Antibody variants against a bacterial BRCT domain-containing protein

A tyrosine projects from a helix of the target, a bacterial BRCT domain-containing protein, among hydrophobic and charged neighbours. An antibody Fv is modelled against this site. All structures and outcomes here are computed, and none has been measured in a laboratory.

Target sequence: MNIRIQNFGENLLNRPSGREAFLMAKAYIFKDIKPTEEIVLDFEEIKVMTPSWLDEFITGIKTEFNNELKYINTENPSVSASLKTILV

Starting antibody: VH: QVQLVQSGAEVKKPGSSVKVSCKASGGTSNYVQYSWVRQAPGQGLEYLGYIIPFLDVINYNEKFKGRVTITADKSTSTAYMELSSLRSEDTAVYYCARSERTGERGLFYKEVWGQGTMVTVSS VL: DVVMTQSPLSLPVTLGQPASISCRSSQSLVDDDGITLLNWFQQRPGQSPRRLIYKASTRASGVPDRFSGSGSGTDFTLKISRVEAEDVGVYYCMQSLTDDWTFGQGTKLEIK

Numbering is sequential along each chain. The tyrosine is target Y28, and at the start heavy-chain Y50, I52, L55, V57 and F108 surround it. Each design is compared with the template, the best design up to that point.

The first design carries light-chain D99F. The original aspartate, in CDR-L3, forms a salt bridge with target K31 but lies near the like charge of target D32. The ranking is about the same, and the template stays. Phenylalanine rests against both residues, perhaps giving up an attraction and a repulsion that roughly cancel.

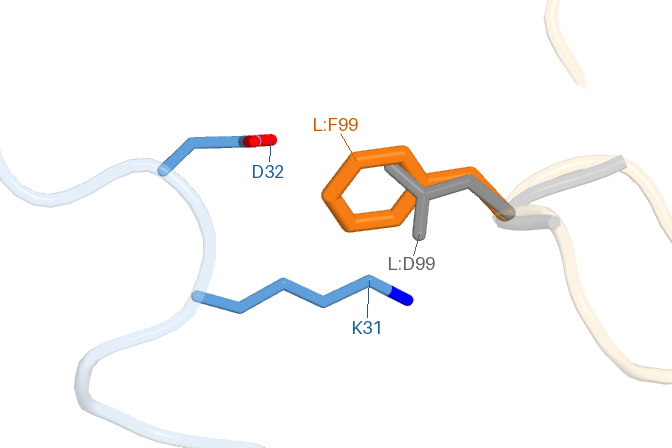
Light-chain D99F beside target K31 and D32, with the old side chain in gray, the new one in orange and target residues in blue. Only one of the repeated predictions is pictured each time, with dashes for its possible hydrogen bonds; a bond that most other predictions lack is treated as absent in the text.

Heavy-chain D56G removes a CDR-H2 side chain that only grazes target N7. Predicted binding is essentially unchanged, and the mutation is not kept. Glycine makes no lasting contact, suggesting that the aspartate contributes little.

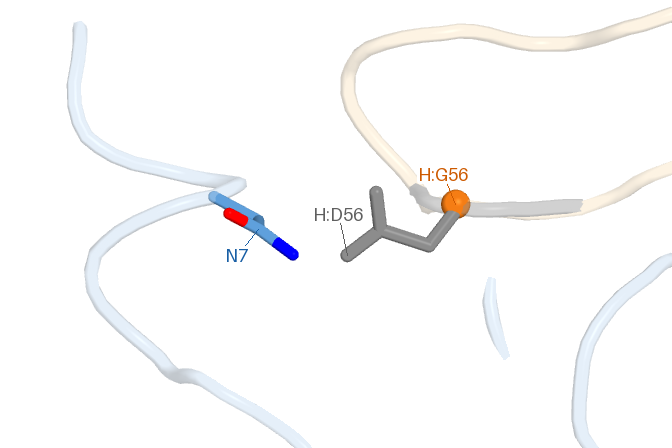
Heavy-chain D56G beside target N7.

Heavy-chain D56H and F108M alter that same aspartate and a CDR-H3 ring lying against target M24 and Y28. The design ranks level with the template and is set aside. Histidine brushes target N7, methionine finds no steady partner, and the antibody shifts. New contacts, including heavy-chain Y31 against target F8 and M24, may offset those lost.

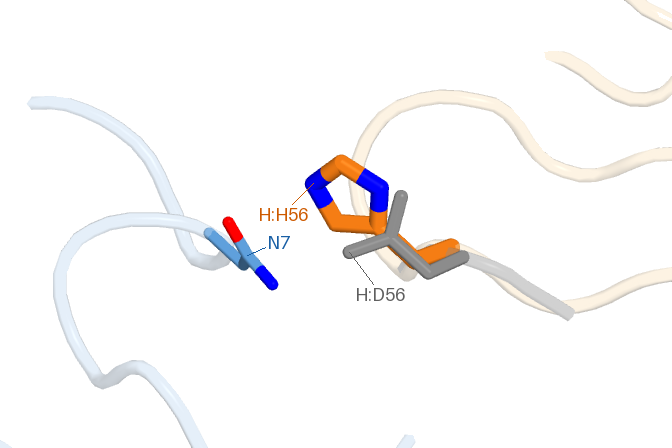
Heavy-chain D56H beside target N7.

Heavy-chain Y31H changes a CDR-H1 tyrosine that skims target N7, F8, G9 and E10. The modelled interface holds steady, and tyrosine is retained. Histidine lightly touches target N7 and E10, so neither ring seems to bear much load here.

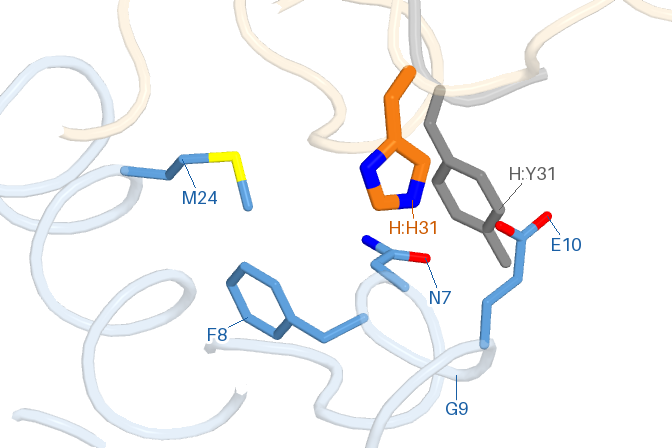
Heavy-chain Y31H with target N7, F8, G9, E10 and M24.

Heavy-chain R101P replaces a CDR-H3 arginine that lies against target E20 and M24 and forms a salt bridge with the glutamate. The design is predicted to bind about as well, leaving the template in place. Proline keeps the M24 contact. Heavy-chain Y31 and F54 settle onto target F8, possibly compensating for the lost bridge.

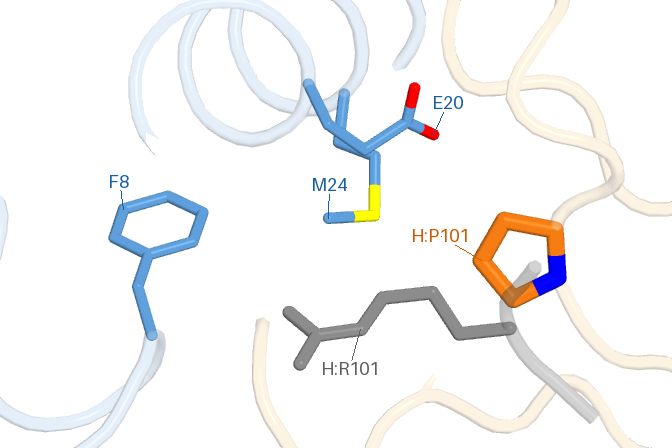
Heavy-chain R101P with target F8, E20 and M24.

Heavy-chain R101Y and R105Y replace the same arginine and another that leans on target L23. The ranking hardly moves, and neither mutation is kept. Heavy-chain Y101 covers target E20 and M24, while Y105 only brushes target L23 and A27. The two positive charges appear dispensable.

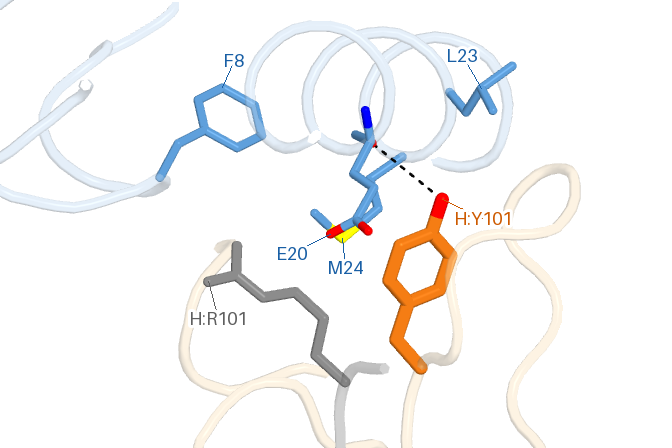
Heavy-chain R101Y with target F8, E20, L23 and M24.

Heavy-chain L107R exchanges a CDR-H3 leucine that just reaches target Y28. The design ranks better and becomes the template. The arginine itself only skims target A27 and Y28, but salt bridges appear between heavy-chain R101 and target E10 and between light-chain D32 and target K26. Other contacts go, including the bridge from heavy-chain R101 to target E20. The benefit may come from this wider rearrangement, since the new side chain's own contacts explain little.

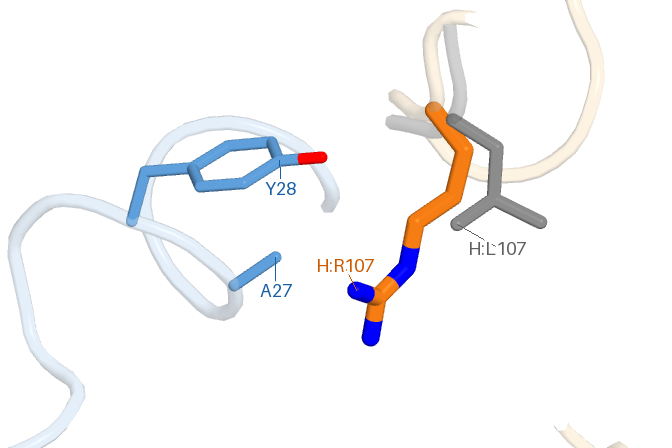
Heavy-chain L107R beside target A27 and Y28.

Heavy-chain G103N adds a side chain where a CDR-H3 glycine makes faint contact with target E20. The modelled interface improves, and the mutation joins the template. Asparagine lies against the glutamate, probably supplying contact surface that is polar enough to suit a charged neighbour.

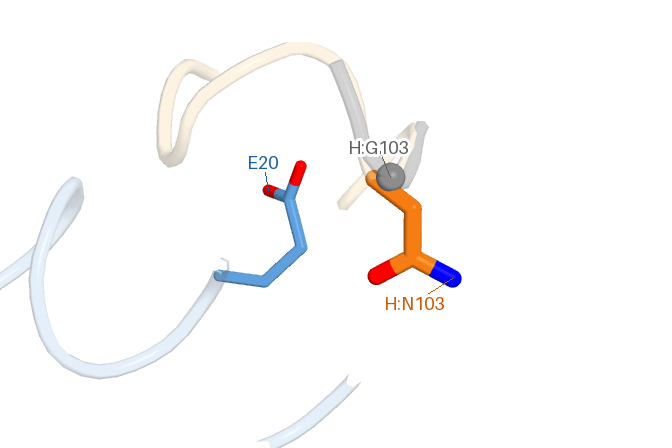
Heavy-chain G103N beside target E20.

Heavy-chain R101S and R105D come together. In the current template, the first arginine rests on target M24. The second touches target L23, makes a backbone hydrogen bond with target E20 and sits near the positive charge of target R19. The design is a better predicted binder, and both mutations are carried forward. Serine hydrogen-bonds to target E20, aspartate grazes target E20 and L23, and heavy-chain Y31 engages target F8 and the backbone of E10, although heavy-chain N103 loosens. The new hydrogen bonds and relief of repulsion could each help, and neither mutation can be credited alone.

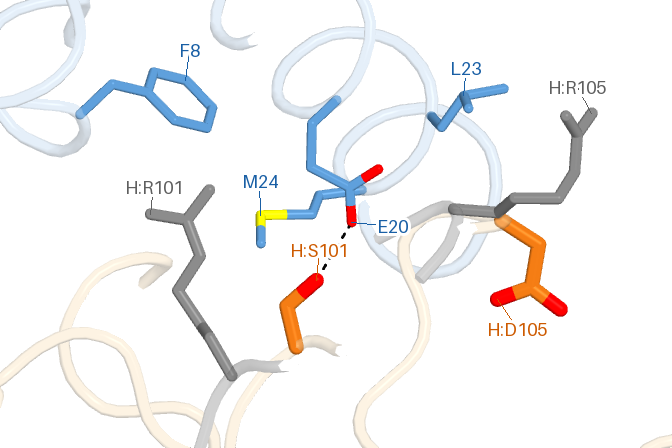
Heavy-chain R101S and R105D with target F8, E20, L23 and M24.

Heavy-chain Q33L changes a CDR-H1 glutamine at the fringe of target Y28. Predicted binding is much the same, so glutamine stays. Leucine does fit against the ring, but an already well-surrounded tyrosine may gain little from another neighbour.

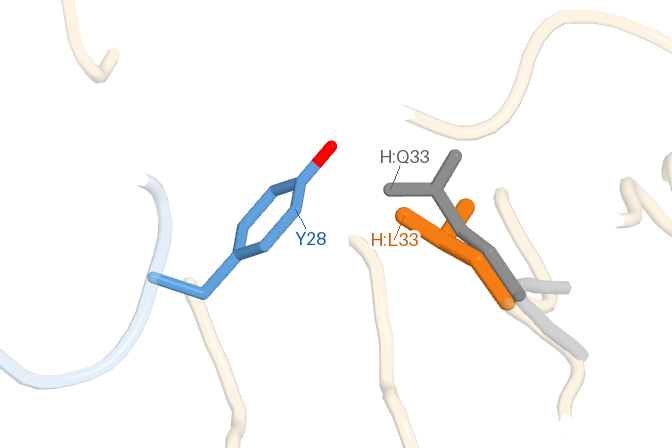
Heavy-chain Q33L beside target Y28.

Light-chain D99W replaces the aspartate paired with target K31 and close to target D32. The design ranks alongside the template and is not adopted. Tryptophan contacts both residues and hydrogen-bonds to target D32, while light-chain L97 gains a backbone hydrogen bond with target K31. As with phenylalanine, the new contacts seem only to balance the lost salt bridge.

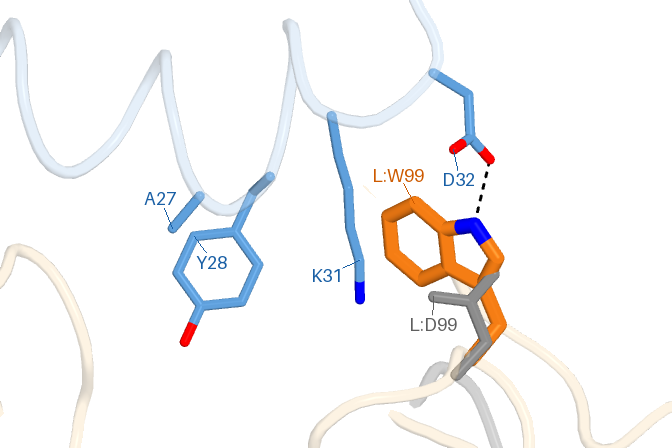
Light-chain D99W with target A27, Y28, K31 and D32.

Heavy-chain D105I puts a branched hydrophobic residue in place of the aspartate that grazes target E20 and L23. The modelled interface deteriorates, and aspartate is retained. Isoleucine scarcely reaches target L23, heavy-chain G106 loses its backbone hydrogen bond with target E20, and heavy-chain R107 comes off target Y28. This suggests that the position matters through the shape of the loop.

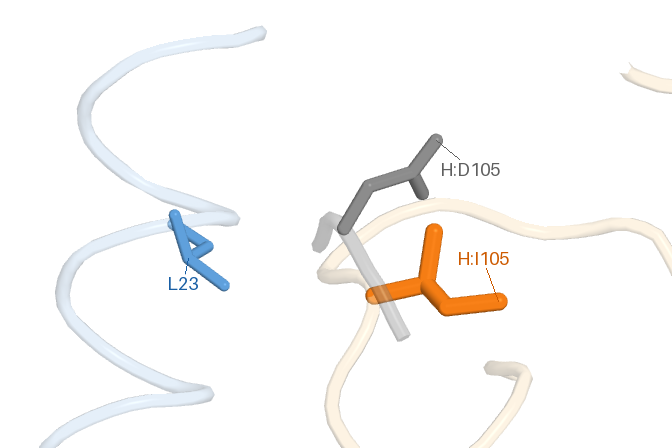
Heavy-chain D105I beside target L23.

Heavy-chain N103H alters the asparagine, now only lightly touching target E20. There is no clear change in rank, and the template stands. Histidine lies against the glutamate and hydrogen-bonds to it. That gain may be cancelled as heavy-chain G106 loses its own bond to the glutamate and heavy-chain Y31 loses contacts with target F8 and E10.

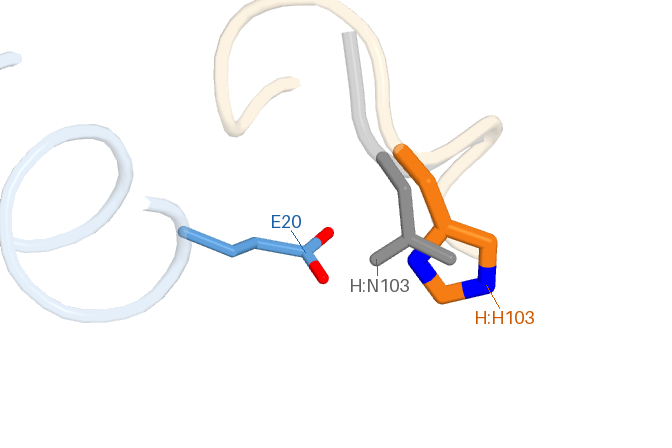
Heavy-chain N103H beside target E20.

Heavy-chain Y31L replaces a tyrosine that now rests on target F8 and E10 and hydrogen-bonds to the latter's backbone. The design is an equally good predicted binder and is not taken forward. Leucine meets target F8 and M24, so hydrophobic contact can apparently stand in for the hydrogen bond.

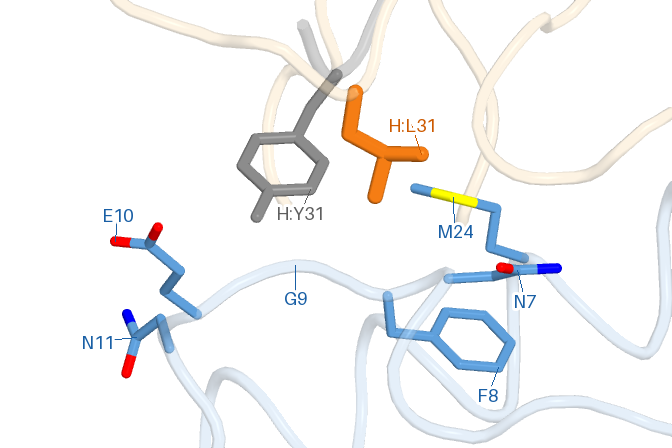
Heavy-chain Y31L with target N7, F8, G9, E10, N11 and M24.

Heavy-chain R107S shortens the arginine, which in this template lies across target A27 and Y28. The design ranks far worse, and arginine stays. Serine has no steady contact, heavy-chain G106 loses its bond with target E20, and heavy-chain Y31 moves onto other partners. Since arginine also outranks leucine, its long reach, perhaps together with its charge, probably helps seat the loop against the helix.

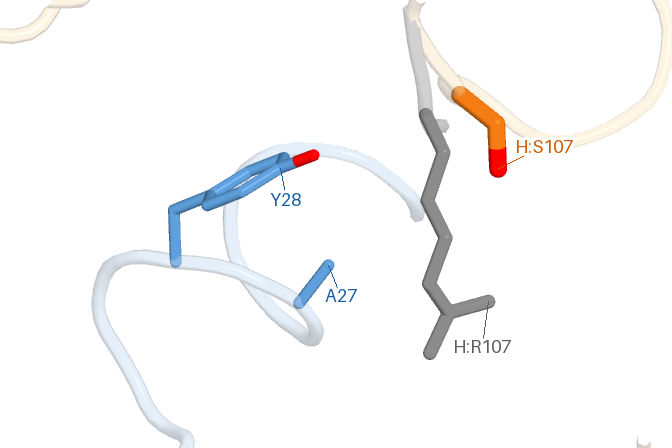
Heavy-chain R107S beside target A27 and Y28.

Heavy-chain D56T and G106Y change the aspartate near target N7 and the glycine that makes a backbone hydrogen bond with target E20. This design is predicted to bind far worse and is dropped. Threonine still only brushes target N7. Tyrosine spreads over target L23, M24 and A27, but heavy-chain positions 101 and 106 both lose their bonds to the glutamate. Because other mutations at heavy-chain 56 are tolerated, crowding by the tyrosine is the likelier cause, though it is not tested alone.

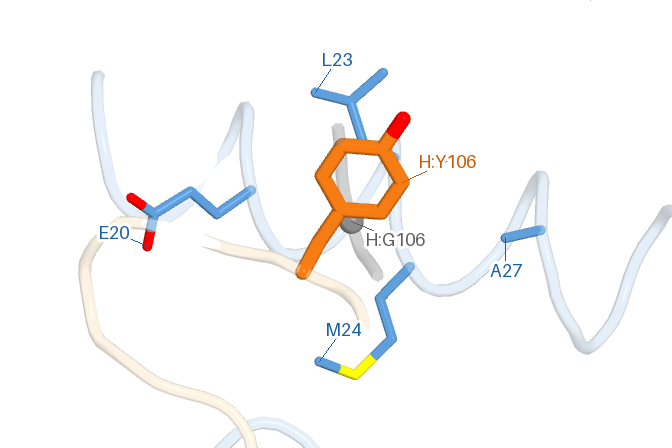
Heavy-chain G106Y with target E20, L23, M24 and A27.

Heavy-chain D105I and G106Y replace the aspartate skimming target E20 and L23 and the adjacent glycine bonded to that glutamate. The result is a much poorer predicted binder, and the template is unchanged. Isoleucine makes no lasting contact, while tyrosine presses on target E20 and L23. The hydrogen bonds to the glutamate again disappear. The drop exceeds that from heavy-chain D105I alone, which suggests that the loop has little room for a ring in place of glycine.

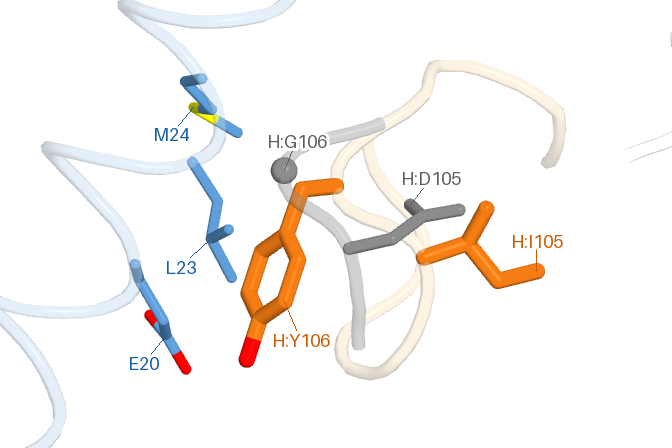
Heavy-chain G106Y and D105I with target E20, L23 and M24.

Heavy-chain E104F exchanges a CDR-H3 glutamate in slight contact with target E20 and L23. The design ranks worse and is not kept. Phenylalanine touches the same residues just as lightly, but heavy-chain G106 loses its bond with target E20, and heavy-chain R107 lifts from target A27 and Y28. A hydrophobic residue here may disturb the loop that positions them.

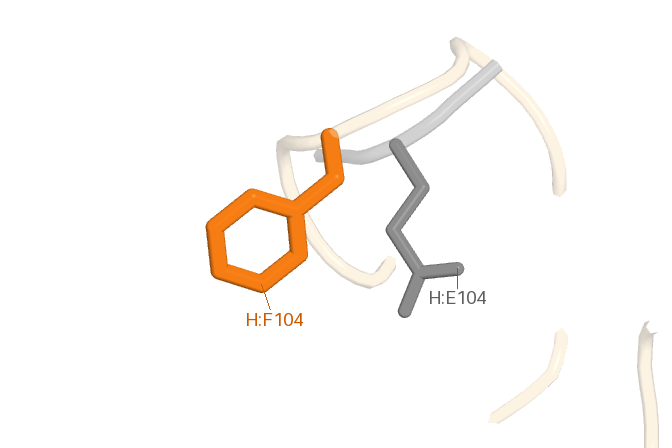
Heavy-chain E104F, with no target residue close enough to be drawn.

The best design overall carries heavy-chain R101S, G103N, R105D and L107R. It ranks far better than the starting antibody, and its interface is predicted with confidence.

Final antibody: VH: QVQLVQSGAEVKKPGSSVKVSCKASGGTSNYVQYSWVRQAPGQGLEYLGYIIPFLDVINYNEKFKGRVTITADKSTSTAYMELSSLRSEDTAVYYCARSESTNEDGRFYKEVWGQGTMVTVSS VL: DVVMTQSPLSLPVTLGQPASISCRSSQSLVDDDGITLLNWFQQRPGQSPRRLIYKASTRASGVPDRFSGSGSGTDFTLKISRVEAEDVGVYYCMQSLTDDWTFGQGTKLEIK

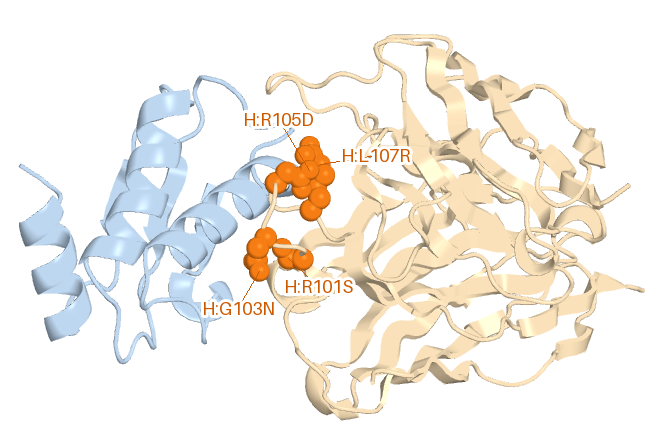
The whole final complex, with the target in pale blue, the antibody in pale orange and the side chains that differ from the start as orange spheres.

The predictions favor a binder that covers target Y28, M24 and F8 with aromatic and aliphatic side chains, here heavy-chain Y31, Y50, I52, F54, L55, V57 and F108. Most of these are not varied, so their role is inferred from contacts, and leucine serves as well as tyrosine at heavy-chain 31. At the rim, light-chain D33 and D99 pair with target K26 and K31, although an aromatic residue at light-chain 99 does about equally well.

The clearest preferences lie in heavy-chain CDR-H3. The predictions favor a long arginine at 107 against target A27 and Y28, glycine at 106 with its backbone bond to target E20, and a polar side chain such as asparagine or histidine at 103. They also favor serine at 101 together with aspartate at 105 over the two arginines, and retention of glutamate at 104. They disfavor a short side chain at 107, hydrophobic replacements for the acidic residues at 104 and 105, and probably bulk at 106, where added contact comes with the loss of the loop's hydrogen bonds to target E20.